Side-chain changes in a nanobody against a RelE/ParE family toxin

The target was a type II toxin-antitoxin system RelE/ParE family toxin from Prevotellaceae.

Target sequence: MVKIRVLPPTQEDIRYCIEYARDEFGRKCVLRWKKELEAIYARLIMFPLSYSPEPILKDFHRDYRSALLMDNFKLIYRYDKERDEIVIVDIWYTKRSQQALLRQFKRKL

Starting nanobody, numbered sequentially rather than by an antibody scheme: QVQLVESGGGMVQPGGSLRLSCAASGFIFKDFVMSWVRRAPGKGPEWVSTISRTGSVTNYADSVKGRFTISRDNAKNTLYLQMNSLKPEDTALYYCAAVNVPLMIMHWGQGTQVTVSS

All structures and binding changes described here were predicted by computation, and none was measured.

The first design made two changes in the binder's CDR3, M104->K and M106->L. M104 had rested against target M1, K3 and I45, and M106 against target M1, I45 and M46. The variant's predicted affinity was higher than that of the starting nanobody. K104 kept only target M1, and L106 only M46. Fewer contacts do not readily explain a gain, although leucine may have lost less freedom on binding than flexible methionine. This design became the baseline.

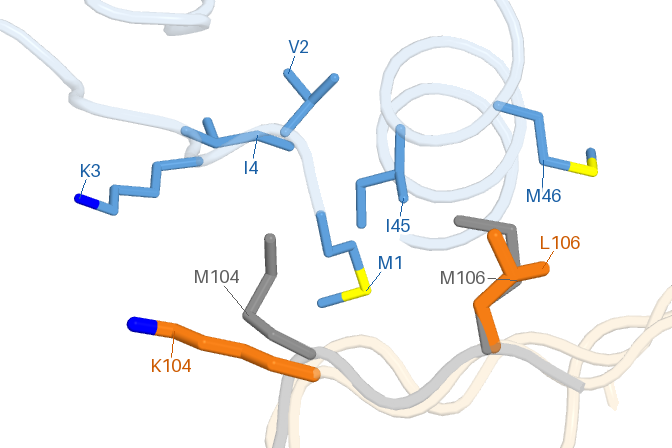
M104->K and M106->L near target M1, K3, I45 and M46, with old side chains gray, new ones orange and target residues blue. Throughout, dashed lines are the polar contacts of just the one model drawn; only those that persist from model to model count as bonds in the text.

V57->T in CDR2 came with P102->L in CDR3. V57 had lain against target K35 and E36, while P102 grazed target E38. The pair was a large predicted loss for binding and was dropped. T57 only brushed its two neighbors, and L102 had no lasting contact. Threonine replaces a methyl group of valine with a hydroxyl, which may have suited the carbon stems of those charged residues poorly.

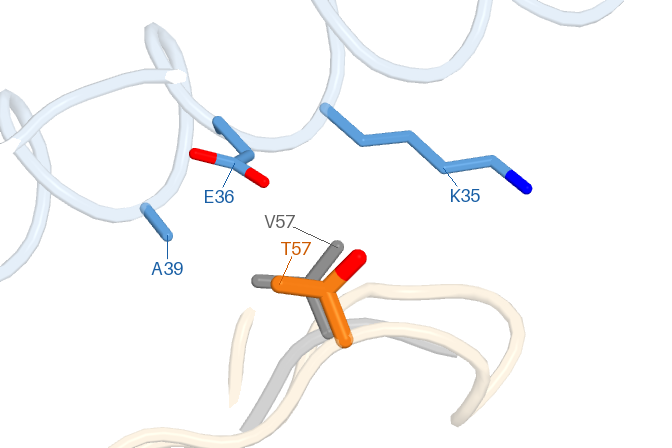
V57->T beside target K35, E36 and A39.

A97->M and K104->R altered CDR3, where A97 had lightly touched target M46 and K104 had met target M1. In the model, this variant looked like a much worse binder than the baseline. M97 pressed on M46, while R104 kept M1 and hydrogen-bonded to the backbone of target V2. Binder T54 gained contact with target K35, but binder S35 lost M46, suggesting that the longer residue at 97 crowded an existing fit.

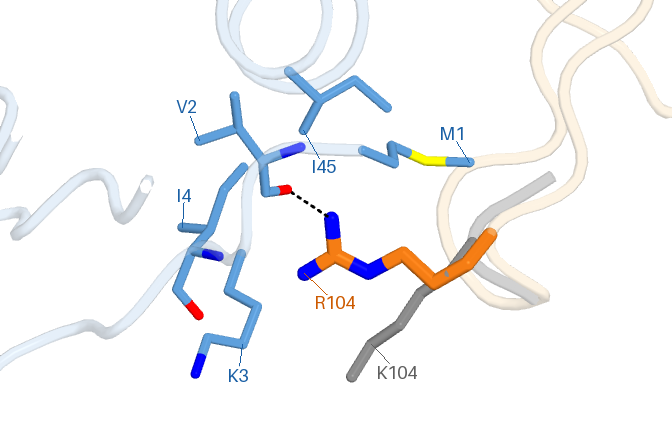
K104->R beside target M1, V2, K3 and I45.

R53->H and V57->N both fell in CDR2. R53 had formed a salt bridge with target E38, and V57 had covered target K35 and E36. Applied to the baseline, the changes were predicted to be highly detrimental to binding. The complex could not be modelled reliably, so any blame on the lost charge or the lost nonpolar surface remained conjecture.

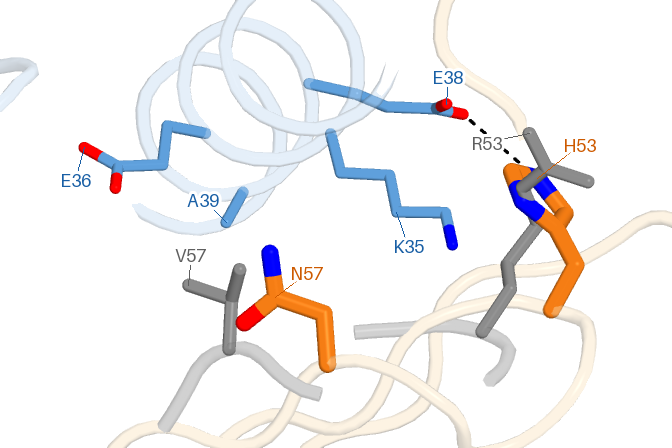
V57->N and R53->H with target K35, E36, E38 and A39.

R53->N was paired with L103->R in CDR3. R53 had lain along target E38 in its salt bridge, whereas L103 had no regular partner. The computed affinity was higher than the baseline's. N53 hydrogen-bonded to target K35, and binder S52 settled against the same lysine, while binder T54 and S56 lost their hydrogen bonds to it. R103 made no stable contact. CDR2 may have found a better arrangement around K35, though neither change was tested alone. Both entered the baseline.

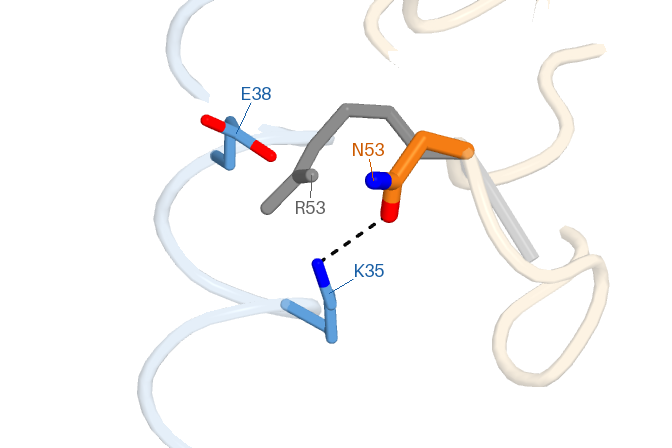
R53->N with target K35 and E38.

The next design combined V57->H with L106->M, restoring the original methionine. V57 had contacted target K35 and E36, and L106 target M46. The combination was a large loss for modelled binding. M106 regained target M1 and I45, but H57 retained only E36. Binder S52 and N53 also lost K35, and binder W108 lost M46. The histidine ring plausibly disturbed the fit of CDR2 around the lysine.

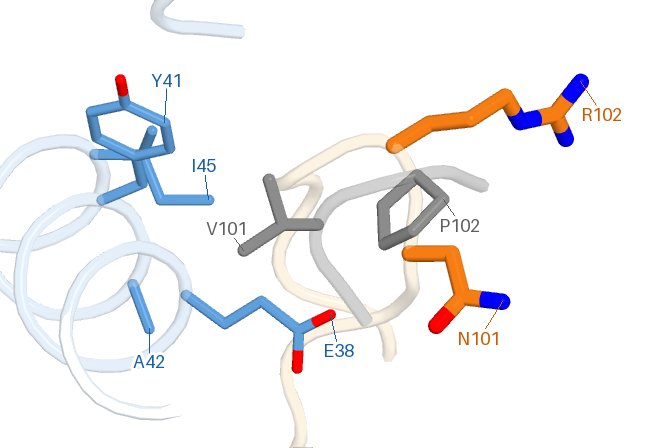
V57->H next to target K35, E36 and A39.

T54->E in CDR2 accompanied V99->F in CDR3. T54 had skimmed target K35, and V99 had sat against target A42 and M46. The variant was predicted to be a far poorer binder than the baseline. E54 formed a salt bridge with K35, while F99 touched target M1, A42 and I45 but not M46. Binder V33, S35 and S52 lost target E38, M46 and K35, respectively. The ring may have wedged the surfaces apart, outweighing the new charge pair.

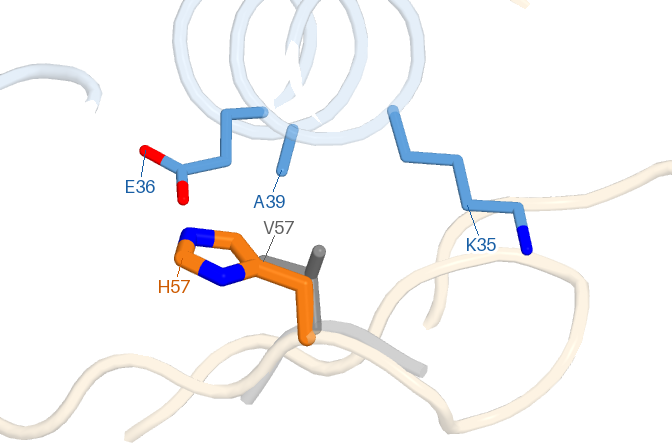
is not used



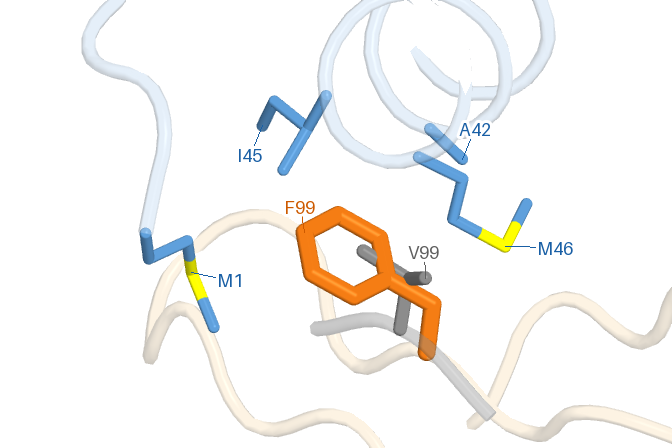
V99->F among target M1, A42, I45 and M46.

V33->Y in CDR1 and S52->Q in CDR2 replaced a valine touching target E38 and A42 and a serine touching target K35. Together they were expected to harm binding severely. No dependable binding geometry emerged. Both replacements were larger, and there may have been too little room for them against the target helix.

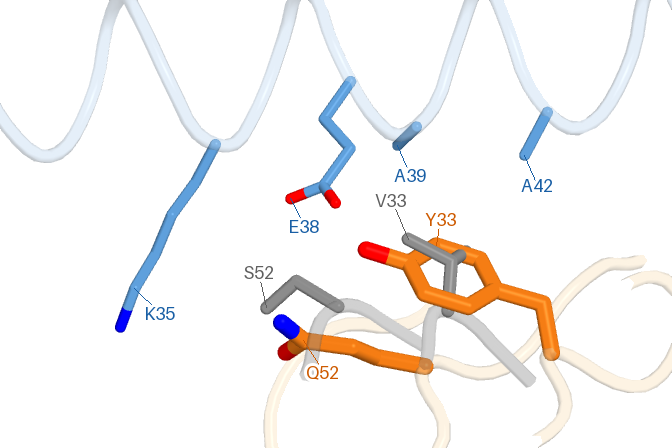
V33->Y and S52->Q with target K35, E38, A39 and A42.

S35->D in CDR1 was joined by S56->A in CDR2. Binder S35 had abutted target M46, and S56 had just reached target K35. Predicted affinity fell far below the baseline's. The binder's placement was uncertain, but burying a carboxylate beside a nonpolar methionine would probably have been costly.

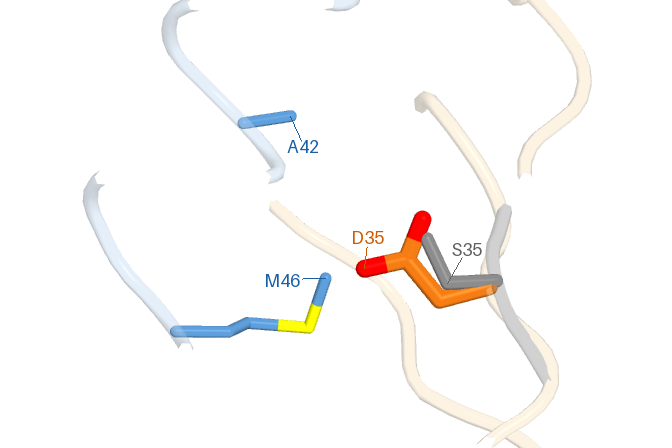
S35->D near target A42 and M46, with the variant superimposed on the baseline's pose.

S52->E and V57->K put opposite charges into CDR2, where S52 had met target K35 and V57 both K35 and E36. The result was a large computed loss for binding. Although the new charges complemented the target's on paper, the model found no convincing complex. Long, strongly hydrated side chains may have fitted badly where short ones had lain close to the helix.

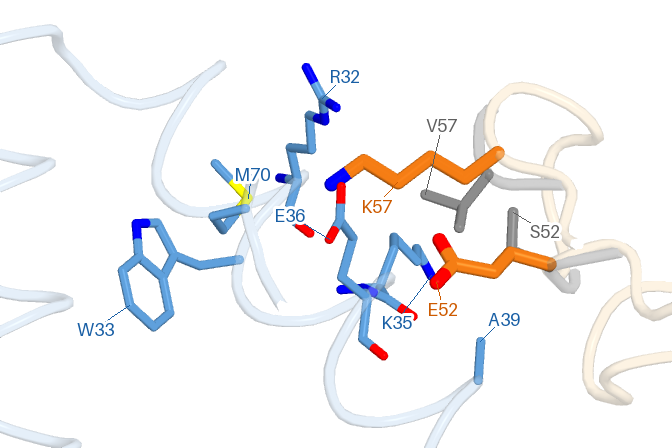
V57->K and S52->E overlaid on the baseline's pose, near target R32, K35, E36 and A39.

S35->F and L106->Y placed aromatic rings at two binder positions that had touched target M46. As modelled, the variant looked like a much weaker binder than the baseline. F35 reached target A42, R43 and M46, and Y106 target M1 and M46. However, binder T50 lost target A39 and binder S52 lost target K35, so the rings may have gained their contacts by lifting CDR2 away.

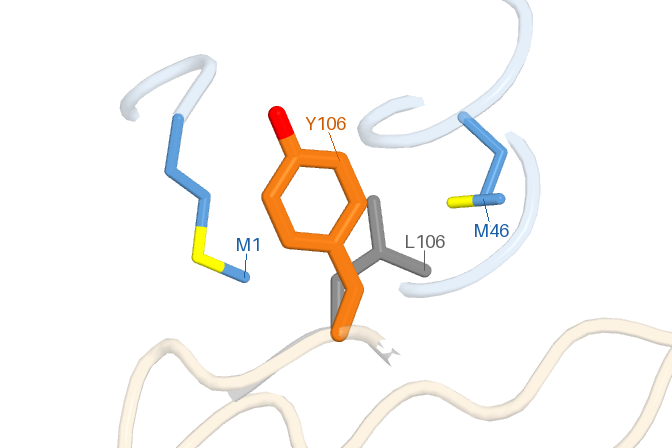
L106->Y beside target M1 and M46.

V101->F and L106->W enlarged two CDR3 residues. V101 had nestled among target E38, Y41, A42 and I45, and L106 against target M46. These changes were predicted to be strongly detrimental to binding. No trustworthy contacts could be assigned. Valine had fitted between neighboring turns of the target helix, a space perhaps too tight for a ring.

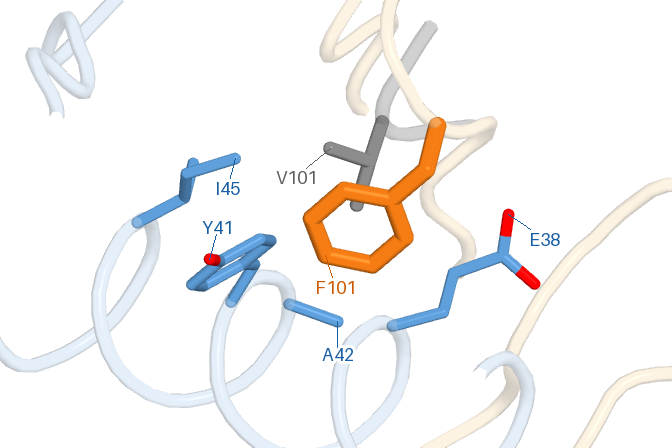
V101->F laid onto the baseline's pose, with target E38, Y41, A42 and I45.

V33->E and V57->N made two binder valines polar. The first had contacted target E38 and A42, the second target K35 and E36. Expected affinity was much lower than the baseline's. The model did not settle on a placement. Repulsion between binder E33 and target E38 was one possible cause, and the removal of nonpolar surface another.

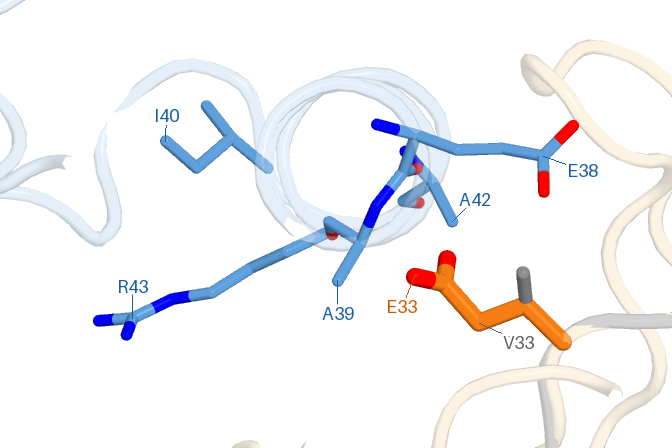
V33->E superimposed on the baseline's pose, near target E38, A39, A42 and R43.

N53->L and V101->Y replaced the asparagine hydrogen-bonded to target K35 and the valine lying among target E38, Y41, A42 and I45. The pair was a heavy predicted loss for binding. L53 merely grazed E38, and Y101 kept Y41 and I45 but traded E38 and A42 for target I4. Binder V33 and V99 each gained a neighbor, while binder T50 lost target A39 and both S52 and V57 lost K35. The binder seemed to have shifted at the expense of CDR2.

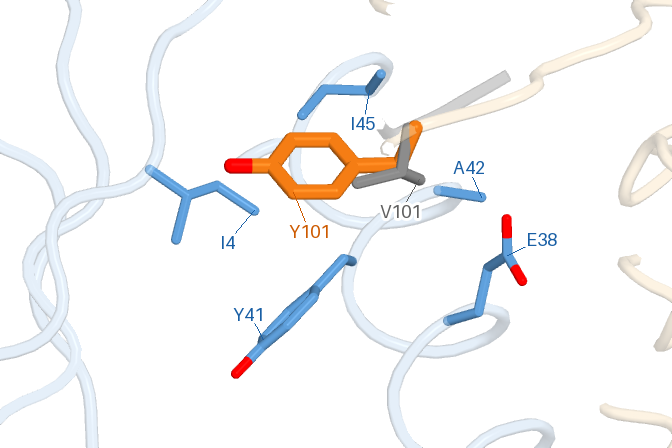
V101->Y among target I4, E38, Y41, A42 and I45.

A97->I and I105->W changed CDR3 residues that had only brushed target M46 and M1, respectively. The prediction made this a much worse binder than the baseline. I97 lay against M46, W105 stayed marginal, and binder K104 and L106 reached target I45. Meanwhile, binder V101 lost I45 and W108 lost M46. Added bulk at 97 may again have displaced useful packing.

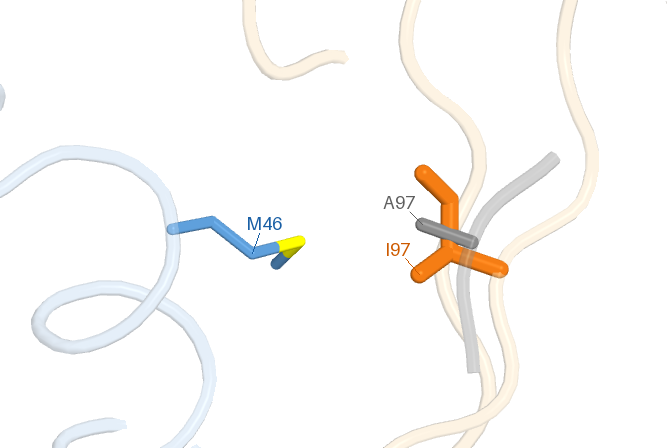
A97->I beside target M46.

A97->V and I105->P varied the same positions, with their faint contacts to target M46 and M1. On this binder, they were predicted to impair binding greatly. V97 met M46 and P105 hardly touched M1, while binder V101, K104 and W108 lost target E38, M1 and M46, respectively. Even valine may have been too large at 97, although proline could also have distorted the loop.

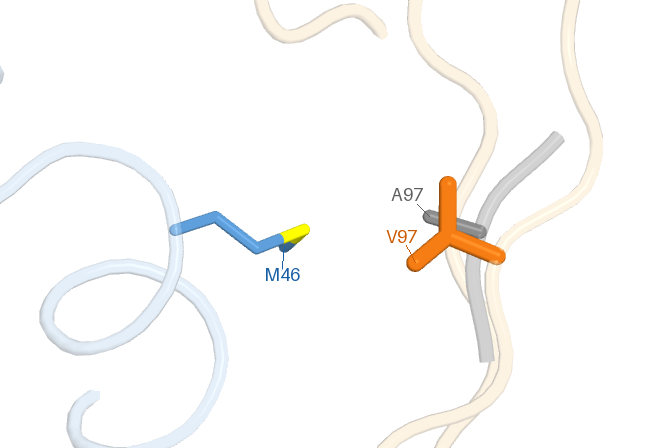
A97->V beside target M46.

T54->D was combined with P102->L. T54 had made glancing contact with target K35, and P102 with target E38. Predicted affinity was higher than the baseline's. D54 now lay against K35, and L102 had no persistent partner. A short acidic side chain probably suited the lysine's positive charge, although no salt bridge was modelled. P102->L had earlier fared badly alongside V57->T, which pointed toward threonine as the problem in that design. Both changes joined the baseline.

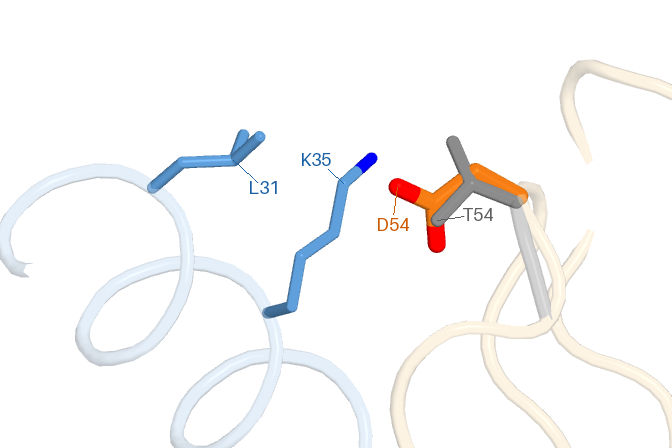
T54->D with target L31 and K35.

S35->L in CDR1 came with T50->K in CDR2. Binder S35 had rested on target M46, and T50 had lightly touched target A39. The changes were a large predicted loss for binding. With no reliable complex, the cause stayed open, but leucine may have overfilled the serine's space, and lysine may have buried a charge.

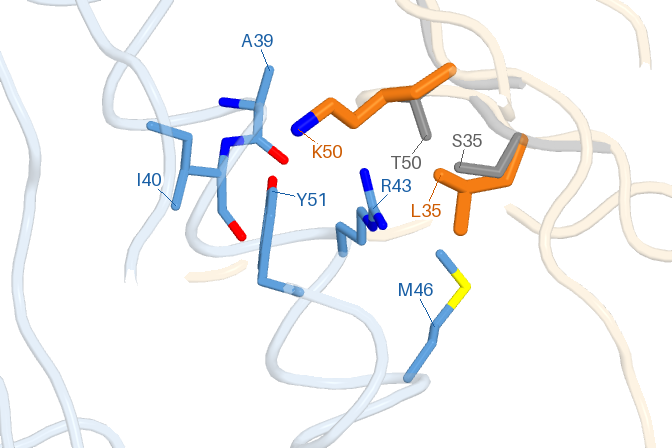
S35->L and T50->K overlaid on the baseline's pose, near target A39, R43 and M46.

The best design overall carried R53->N, T54->D, P102->L, L103->R, M104->K and M106->L. It was predicted to bind far better than the starting nanobody, with a confidently modelled interface.

Final sequence: QVQLVESGGGMVQPGGSLRLSCAASGFIFKDFVMSWVRRAPGKGPEWVSTISNDGSVTNYADSVKGRFTISRDNAKNTLYLQMNSLKPEDTALYYCAAVNVLRKILHWGQGTQVTVSS

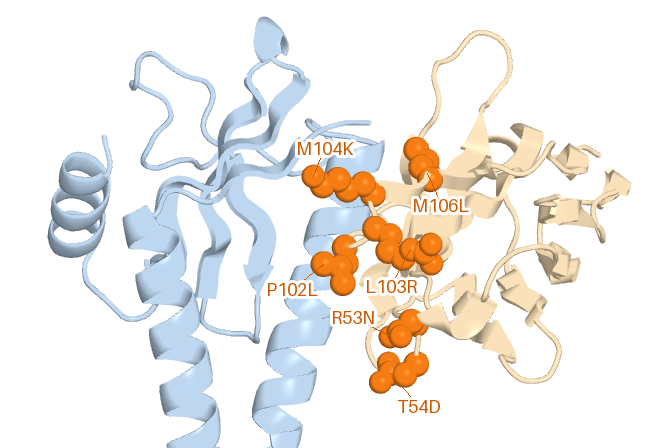
The whole final complex, with the target pale blue, the binder pale orange and side chains that differ from the start as orange spheres.

Against this target, the predictions favored compact nonpolar side chains along the helix. Binder V33, V99 and V101 surrounded target A42 and between them reached E38, Y41, I45 and M46, while binder V57 covered target R32, K35 and E36. Binder S35, L106 and W108 met target M46, K104 met target M1, and the framework's V37, P45 and W47 enclosed target F47. Near target K35, the favored binder residues were short and polar, with asparagine at 53 and aspartate at 54. Binder L102 and R103 had no evident interface role.

Because changes came in pairs, preferences at single positions remained inferences. The predictions favored keeping binder S35, S52 and A97 small, avoiding polar replacements for the valines at 33, 57 and 101, and avoiding aromatic rings at 33, 35, 99, 101 and 106. Extra contacts from a larger side chain generally came with weaker predicted binding when they disturbed the close fit around target K35, A42 and M46.